# Antibody substitutions against a mosquito NADH dehydrogenase subunit

The target is NADH dehydrogenase [ubiquinone] 1 alpha subcomplex subunit 2, from Culicidae.

Target sequence: MRLSLLRAARLSPALKELRVHLCQTGEESKGVREFVSSQYAALKRDNPKLPILIRECSGVQPRLWARYEMGKEKSVSLTNAAAADVAKHIAQLGQ

Starting antibody Fv, with each chain numbered sequentially: VH: EVQLEESGGGLVTPGGSLRLSCAASGYTFGVRIDSWVRQTPEKRLEWVAFIINGFNLISYPDTVKGRFTISRDDAKNTLYLQMSSLQSEDTAMYYCTRVVGISLDYWGRGTTLTVSS VL: QAVVTQESALTTSPGETVTLTCRSSTGAVTESNFANWVQEKPDHLFTGLIGATNDRAAGVPVRFSGSLIGGKAALTITGAQTEDEAIYFCALDYDLPTVFGGGTKLTVL

Computed backbone of the complex, before any changes:
């Protein structure tokens, strides 16, 4: 058994798409920007076929969107979330 | 299917230390949230530790921070809770839990910790 | 510090619909609180029912449903059965800390 598979941030195949909305400069998006800079590459490496869309818009309130089968979606606010909180929310939605 | 079994509970005097173990009967690949949750004698449930695989995220509430350490041995498929500086309010039934779907999907049957002089 | 409040006890009868609620001291409960519902039966048998507000865990009967109603998380049991007599806990996520309610003892007579 390969121990590296137990440690990967591989999300459920039921998750079809993640979208992260953030403001490039706003204080409310600071933790989201930190998450993207520190964790995005590893998350994408562990989920190569999952679309993970980073959408920067001036003045947007940061938000995480998850799309599942049959067009079902869930979203959560990332306003003032720390980078670790963003990771927790991704894990919760990608179960 | 995963089954969780806690062990290592017992009677400890205040200030003492104890290590709880949670053996899992199956492997979960990919991201998962393993945690320890305790039920006090008053029947209240309290989160005491999370570990999120894949993000290197470990977290504790302020009530146990610095005294409790969650860890995992993936080769043994075992979750641990190392507890030190135990206090009477730590008396509880301790459960390990694993979130694999979208809820607290798996619970062990618990192991009892009693902190008494 | 957030406080999560549930009814201490509710009584229903077989076949009736009953709704348990879960309120946050910090304001309205939203999808961002990832409301979870857990059932406790004797002896210390915990079963996850609902996660992320309204998603049933695998194997949970369809009579259990979750929702947001009037700024609270709600667990509705449509057509209660005698085996549903249990204590039901809700848990709300406040970023990293998860806070449990005090539990609702449901009696089915």
């Amino acid at each position: 058994m390969r121990l590296s598979l137990l440690r990967a941030a591989r999300l459920s195949p039921a998750l079809k798409e993640l979208r992260v909305h953030l403001c490039q400069t706003g204080e409310e998006s600071k933790g989201v920007r930190e998450f993207v800079s520190s964790q995005y590459a590893a998350l994408k490496r562990d989920n190569p076929k999952l679309p993970i869309l980073i959408r920067e818009c001036s003045g947007v309130q940061p938000r995480l969107w998850a799309r599942y089968e049959m067009g079902k979606e869930k979203s959560v606010s990332l306003t003032n979330a720390a980078a670790a909180d963003v990771a927790k929310h991704i894990a919760q939605l990608g179960q | 299917e995963v089954q969780l079994e806690e062990s290592g509970g017992g009677l400890v005097t205040p200030g003492g230390s104890l290590r709880l173990s949670c053996a899992a009967s199956g492997y979960t690949f990919g991201v998962r949230i393993d945690s320890w949750v305790r039920q006090t004698p008053e029947k209240r449930l309290e989160w005491v530790a999370f570990i999120i695989n894949g993000f290197n995220l470990i977290s504790y509430p302020d009530t146990v921070k610095g005294r409790f350490t969650i860890s995992r041995d993936d080769a043994k498929n075992t979750l641990y809770l190392q507890m030190s500086s135990l206090q009477s309010e730590d008396t509880a039934m301790y459960y390990c839990t694993r979130v694999v779907g979208i809820s607290l999907d798996y619970w062990g049957r618990g192991t009892t910790l009693t902190v008494s002089s | 510090q957030a406080v999560v409040t549930q009814e201490s006890a509710l009584t229903t009868s077989p076949g009736e619909t009953v709704t348990l609620t879960c309120r946050s001291s910090t304001g309205a409960v939203t999808e961002s609180n990832f409301a979870n519902w857990v059932q406790e039966k004797p002896d210390h048998l915990f079963t996850g029912l609902i996660g992320a507000t309204n998603d049933r865990a695998a194997g949970v009967p369809v009579r259990f449903s979750g929702s947001l109603i009037g700024g609270k998380a709600a667990l509705t049991i449509t057509g209660a059965q005698t085996e549903d007599e249990a204590i039901y806990f809700c848990a709300l996520d406040y970023d990293l800390p998860t806070v449990f309610g005090g539990g609702t003892k449901l009696t089915v007579l």

Nothing here has been tested in the laboratory, so all structures and effects on binding are computed predictions.

## Trial 1

What does L:F34H do in CDR-L1? It makes the design a much poorer predicted binder. L:Phe34 lies against Val76, His89, Gln92 and Leu93 of the target (binder residues carry H: for the heavy chain or L: for the light, and target residues have no prefix). Histidine is smaller and more polar, so it may cover this partly hydrophobic patch less well, but the variant cannot be placed reliably enough to check. The starting design remains the running best.

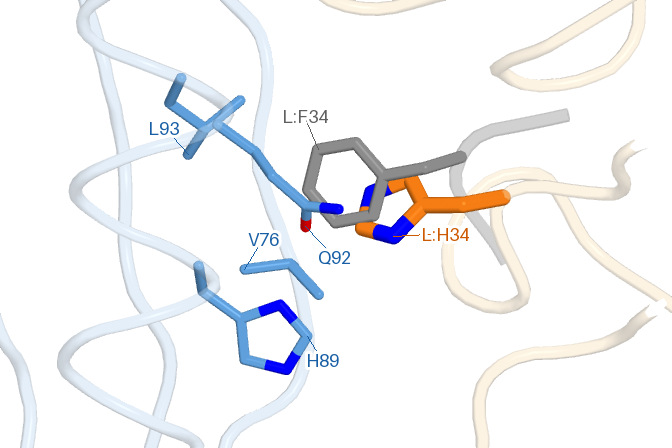
L:F34H beside Val76, His89, Gln92 and Leu93, with the old side chain gray, the new one orange and target residues blue. Each close-up shows one of several predicted models, with close polar atoms joined by dashes; a bond that most other predictions lack is treated as absent in the text.

## Trial 2

How does the design respond to H:N53Q in CDR-H2? The result is a poorer predicted binder, and the substitution is dropped. H:Asn53 hydrogen-bonds to the Leu6 backbone and rests against Arg7, whereas glutamine keeps only the bond. Nearby, H:Tyr27 and H:Arg32 lose hold of Leu6, and H:Phe29 leaves Met1. The extra methylene may nudge the target's N-terminal segment out of position.

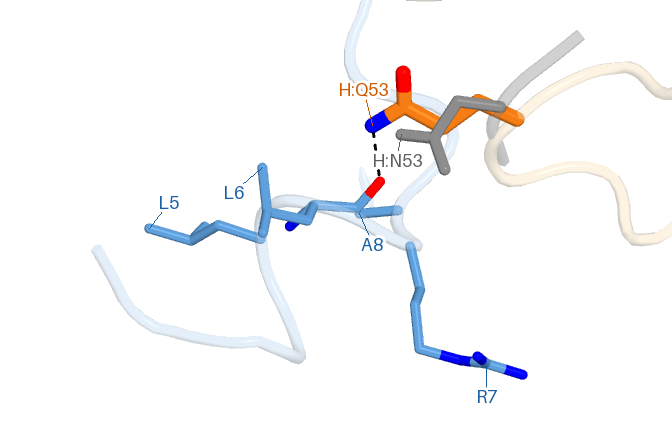
H:N53Q with target residues Leu5, Leu6, Arg7 and Ala8.

## Trial 3

What follows from L:S32T in CDR-L1? This variant is a poorer predicted binder than the running best and is set aside. L:Ser32 touches Val76 and hydrogen-bonds to the backbone of Ser77, in a target strand. Threonine merely leans on Ser77, perhaps because its branch close to the backbone leaves the hydroxyl badly aimed. Heavy-chain contacts with Leu3, Leu6 and Arg7 also disappear.

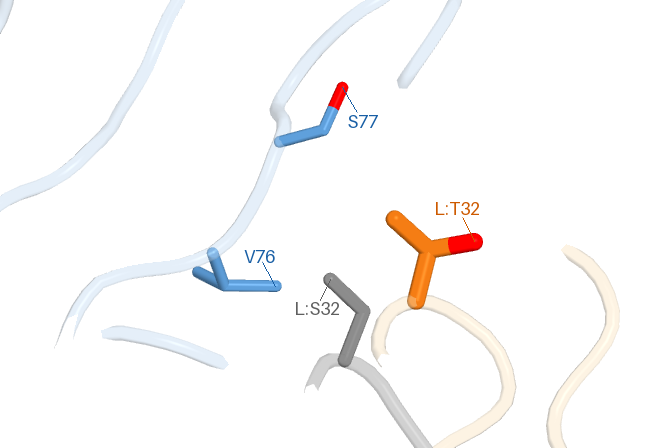
L:S32T with target residues Val76 and Ser77.

## Trial 4

How does L:S32N fare at the same position? It gives a better predicted binder and becomes the running best. Like serine, asparagine meets Val76 and hydrogen-bonds to the Ser77 backbone, so the contacts alone do not explain the gain. Its amide may reach the strand with more comfortable geometry.

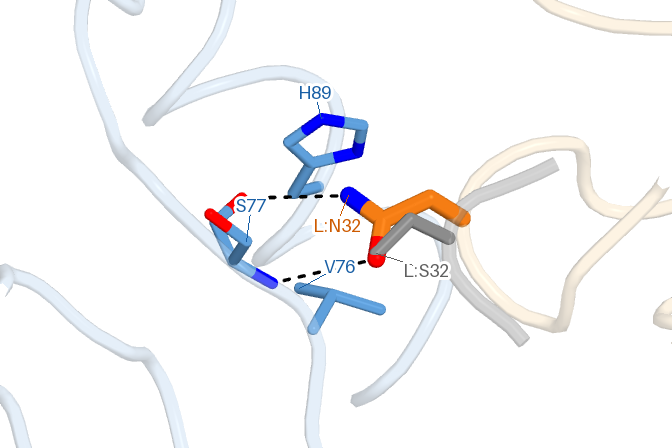
L:S32N with target residues Val76, Ser77 and His89.

## Trial 5

What happens with H:N53S in CDR-H2? The design becomes a poorer predicted binder, so asparagine stays. H:Asn53 bonds to the Leu6 backbone, while serine, probably too short to reach it, makes no lasting contact with the target. H:Phe29 also parts from Leu5, and H:Phe55 from Ile90.

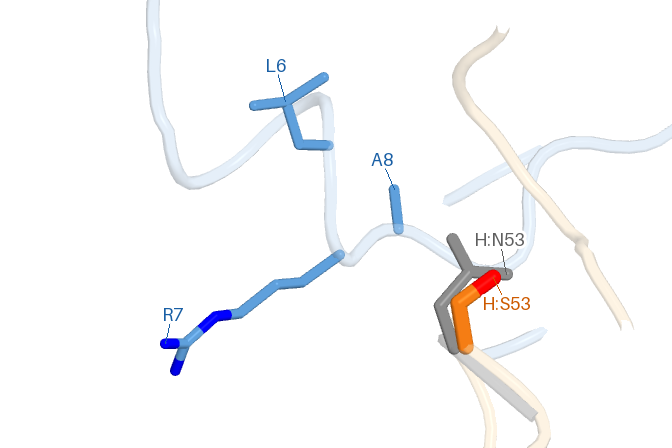
H:N53S with target residues Leu6, Arg7 and Ala8.

## Trial 6

What is the effect of H:V99K in CDR-H3? A better predicted binder results, and it takes over as the running best. Valine and lysine both only graze Gln95, the last residue of the target. Elsewhere, H:Leu57 shifts from Ala84 to Lys88, and L:Leu96 leaves Asp85. A positive charge might suit the target's C-terminus, but no salt bridge appears and the cause of the gain is unclear.

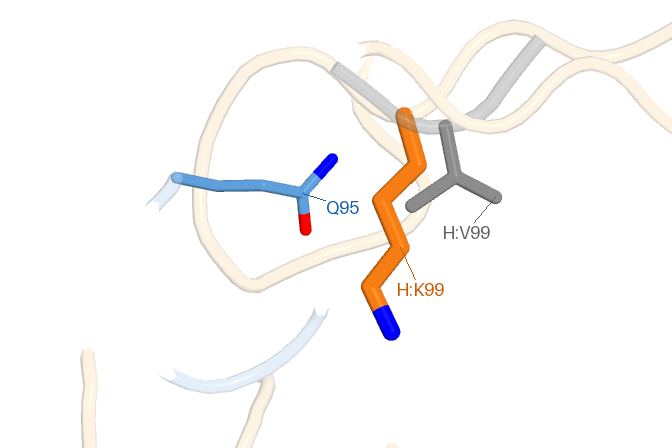
H:V99K with target residue Gln95.

## Trial 7

What does H:G101K/L:F34H do across CDR-H3 and CDR-L1? The pair yields a better predicted binder, and both substitutions are carried forward. L:His34 gives up phenylalanine's contact with Val76, stays against Gln92 and Leu93, and adds hydrogen bonds to His89 and Gln92. H:Lys101 only brushes Gln95, as glycine does, but the H:Val31 backbone now bonds to that residue and H:Lys99 settles against it.

Neither substitution can take the credit alone. L:F34H does badly in trial 1, where L:Asn32, H:Lys99 and H:Lys101 are all absent, which suggests that its effect depends on the rest of the binder.

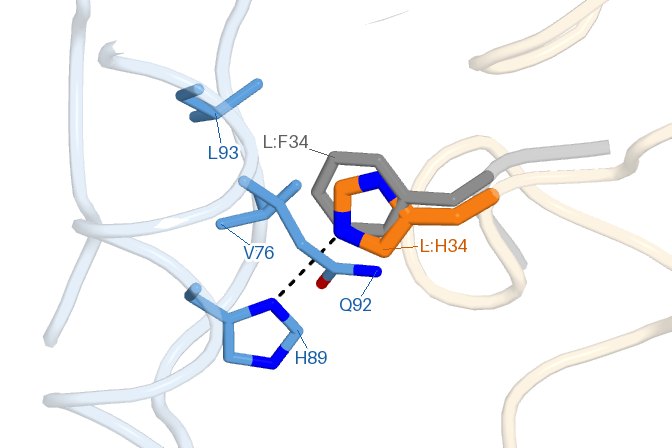
L:F34H with target residues Val76, His89, Gln92 and Leu93.

## Trial 8

How does H:G54S play out in CDR-H2? It leaves a much poorer predicted binder and is discarded. H:Gly54 forms a backbone-to-backbone hydrogen bond with Arg7, whereas serine bonds to the Ala9 backbone. H:Val31 gains contact with Gln95, but H:Tyr27 loses Leu6 and H:Phe29 loses both Leu5 and Leu6. Glycine probably allows a close approach or a loop shape that a side chain disrupts, loosening the neighboring hydrophobic contacts.

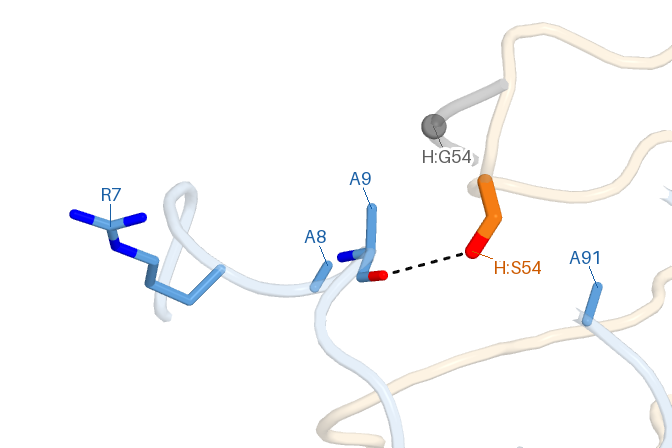
H:G54S with target residues Arg7, Ala8, Ala9 and Ala91.

## Trial 9

What about H:G30S in CDR-H1? The variant is a comparable predicted binder, and the running best is unchanged. Both glycine and serine make only glancing contact with Arg10. This position seems to have room for a small side chain, though the hydroxyl finds no partner on the target.

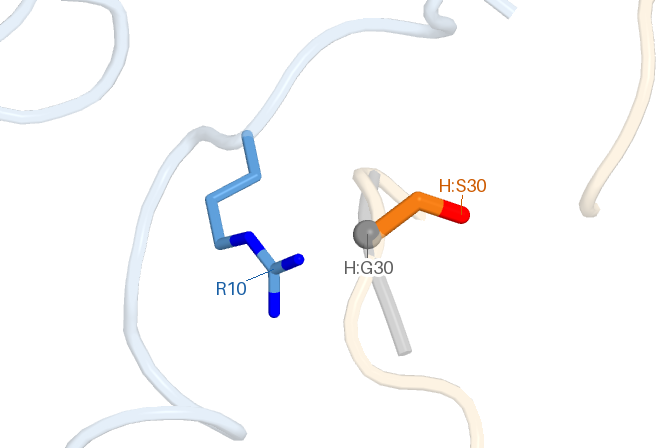
H:G30S with target residue Arg10.

## Trial 10

What comes of H:L57F/L:H34Q, in CDR-H2 and CDR-L1? Together they make a much poorer predicted binder, and neither is kept. H:Leu57 rests on Lys88, while the larger phenylalanine spreads over Phe35, Gln39, Ala83, Ala84 and Ala87. L:Gln34 preserves histidine's hydrogen bonds to His89 and Gln92 but loses the ring's close fit with Gln92 and Leu93.

H:Ile33, H:Ile52 and H:Ile102 find new contacts along the C-terminal helix, yet H:Ile52 leaves Ala91, and the bonds from H:Arg32 to Leu6 and from H:Asn53 to Ala8 break. Either substitution could be responsible, and touching more of the target does not guarantee a better prediction.

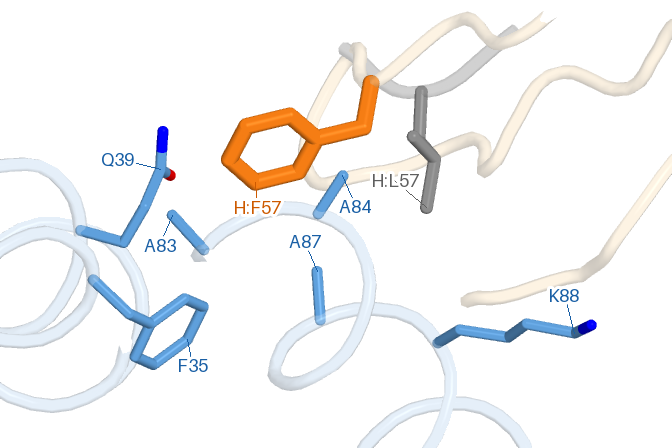
H:L57F with target residues Phe35, Gln39, Ala83, Ala84, Ala87 and Lys88.

## Trial 11

How does H:N53S behave in the present running best? Here it is neither a better nor a poorer predicted binder, and it is not adopted. H:Asn53 now bonds to the backbones of both Leu6 and Ala8, while serine scarcely reaches Leu6. The hydrogen bonds from H:Val31 to Gln95, H:Gly54 to Arg7 and L:His34 to Gln92 also go. These losses would suggest a penalty like that of trial 5, so the contacts do not account for the outcome. The substitutions adopted since then may make the design less reliant on this position.

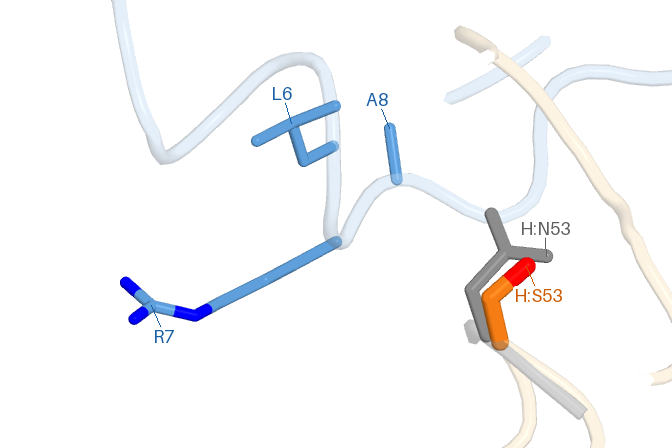
H:N53S with target residues Leu6, Arg7 and Ala8.

## Trial 12

What happens when L:N32S restores the starting residue in CDR-L1? The reversion is a poorer predicted binder, so L:Asn32 remains. Serine keeps the Val76 contact and the bond to the Ser77 backbone, but lacks asparagine's snug fit against Ser77. In CDR-L3, L:Asp95 loses hydrogen bonds to Lys88 and His89, while the L:Leu96 backbone gains one to Asp85. As in trial 4, asparagine is favored, possibly because it seats the light chain better.

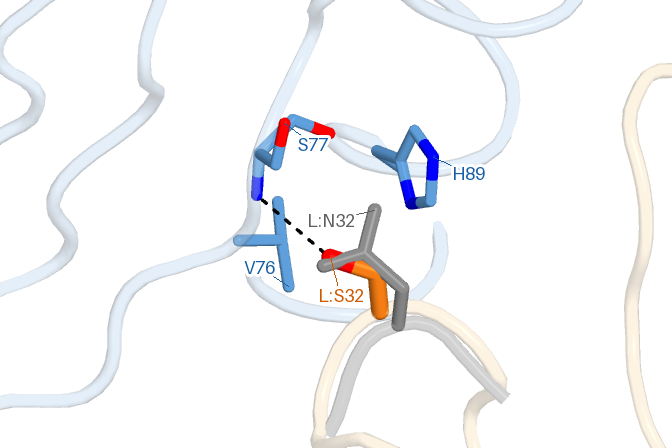
L:N32S with target residues Val76, Ser77 and His89.

## Trial 13

How does the isomer swap H:I52L fare in CDR-H2? It produces a poorer predicted binder and is not retained. H:Ile52 sits against Lys88 and Ala91, and leucine keeps both and adds Ala87. However, the neighboring bonds from H:Asn53 to Ala8 and H:Gly54 to Arg7 are lost, along with that from H:Val31 to Gln95. Isoleucine branches closer to the backbone, which may help hold the loop in shape for these bonds.

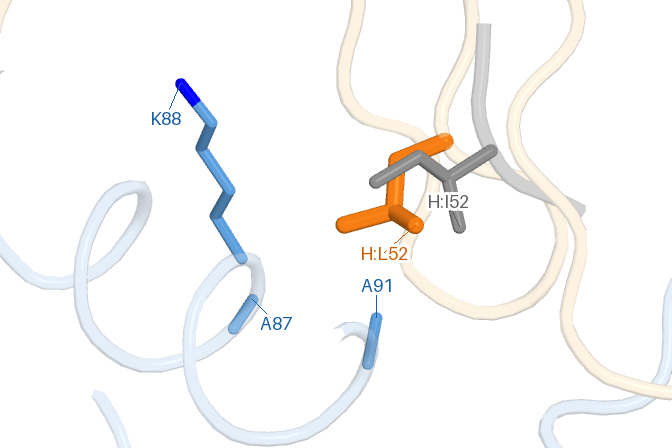
H:I52L with target residues Ala87, Lys88 and Ala91.

## Trial 14

What does L:P97H do in CDR-L3? The design is a better predicted binder and becomes the running best. Proline has no persistent contact with the target, and histidine only skims Lys88. H:Val31 gains contact with Gln95, while H:Lys99 leaves it, H:Phe55 leaves Phe35 and L:His34 loses its bond to Gln92. These changes offer no clear explanation, although removing proline's backbone constraint may let the loop settle differently.

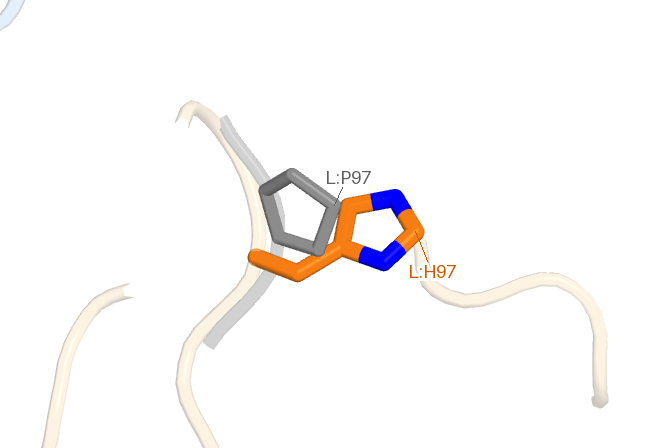
L:P97H, with no target residue close enough to be drawn.

## Trial 15

What is the result of L:A52Y in CDR-L2? Tyrosine makes a poorer predicted binder, so alanine stays. L:Ala52 touches Lys74 and hydrogen-bonds to it through its own backbone. Tyrosine reaches across Lys74, Val76 and Leu93 but loses that bond. H:Leu57 gains Ala87 and L:His34 recovers its bond to Gln92, without making up the difference. The bulky ring may keep the loop backbone from approaching the target strand.

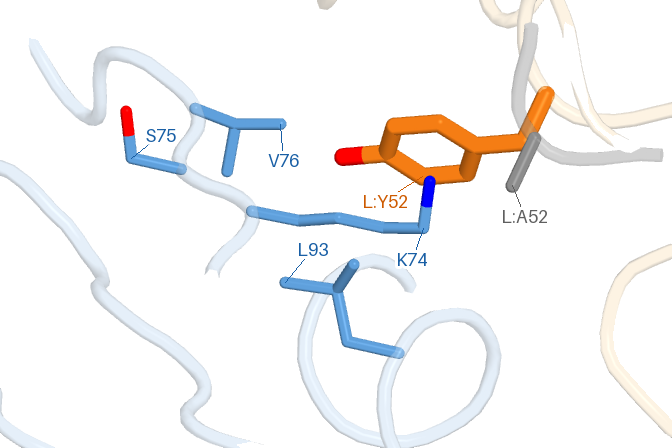
L:A52Y with target residues Lys74, Ser75, Val76 and Leu93.

## Trial 16

How does L:D95E affect the design in CDR-L3? It gives a similar predicted binder, and the running best stands. Aspartate and glutamate both lie against Asp85 and bond to Lys88 through their backbone. Lengthening the side chain leaves a negative charge next to Asp85, so any repulsion presumably persists.

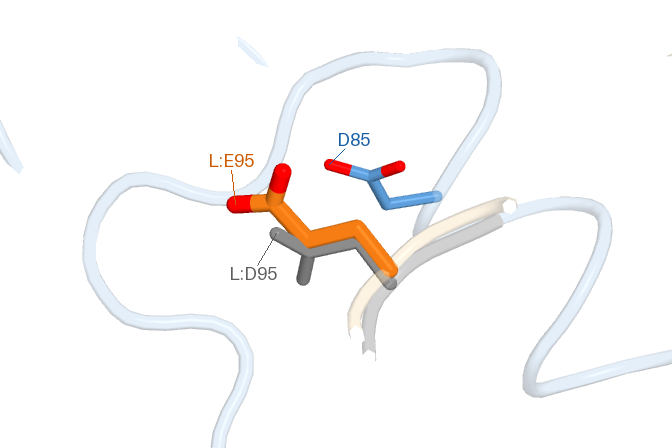
L:D95E with target residue Asp85.

## The final design

The overall best is the design from trial 14, which carries H:V99K/H:G101K/L:S32N/L:F34H/L:P97H. It is a much better predicted binder than the start, and its interface is modelled with confidence.

Final sequence: VH: EVQLEESGGGLVTPGGSLRLSCAASGYTFGVRIDSWVRQTPEKRLEWVAFIINGFNLISYPDTVKGRFTISRDDAKNTLYLQMSSLQSEDTAMYYCTRKVKISLDYWGRGTTLTVSS VL: QAVVTQESALTTSPGETVTLTCRSSTGAVTENNHANWVQEKPDHLFTGLIGATNDRAAGVPVRFSGSLIGGKAALTITGAQTEDEAIYFCALDYDLHTVFGGGTKLTVL

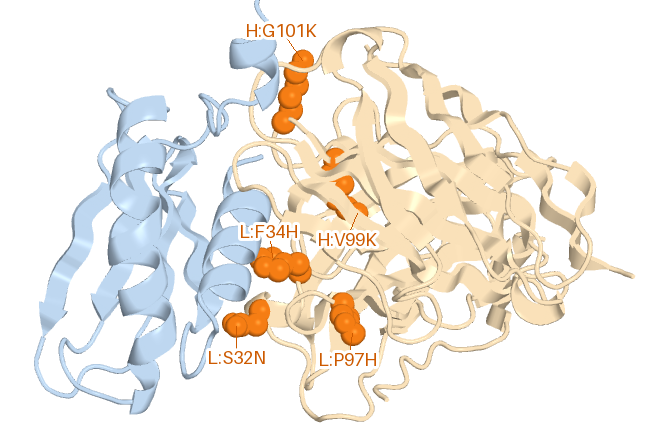
The whole final complex, with the target pale blue, the binder pale orange and side chains that differ from the start as orange spheres.

## What this target wants from a binder

At the target's N-terminal segment, the predictions favor hydrophobic cover combined with backbone hydrogen bonds. The rings of H:Tyr27 and H:Phe29 cover Met1 and Leu6, while H:Val31, H:Arg32, H:Asn53 and H:Gly54 bond to the backbone between Leu6 and Arg10. H:Asp74 pairs with Arg7. Glycine is strongly preferred to serine at H:54, and asparagine is the safest residue tried at H:53.

Along the C-terminal helix, the modelled interface uses nonpolar side chains at H:Ile33, H:Ile52, H:Phe55 and H:Leu57, with the acidic L:Asp93 facing Lys88. L:His34 offers both a ring and a hydrogen bond, but is favored only alongside other substitutions. The CDR-H3 backbone holds Gln95. The predictions also favor lysine at H:99, lysine at H:101 together with L:His34, and histidine at L:97, though direct contacts explain little of why.

On the target strand, they favor asparagine at L:32 to bond with the Ser77 backbone, a small residue at L:52, and retaining the acidic L:Asp55 opposite Lys72 and Lys74.

The predictions argue against threonine at L:32, glutamine at H:53, leucine at H:52, tyrosine at L:52 and the pair H:L57F/L:H34Q, while H:G30S and L:D95E make little difference. The recurring pattern to avoid is added bulk or altered branching that costs a hydrogen bond involving the backbone, even when the new side chain touches more of the target.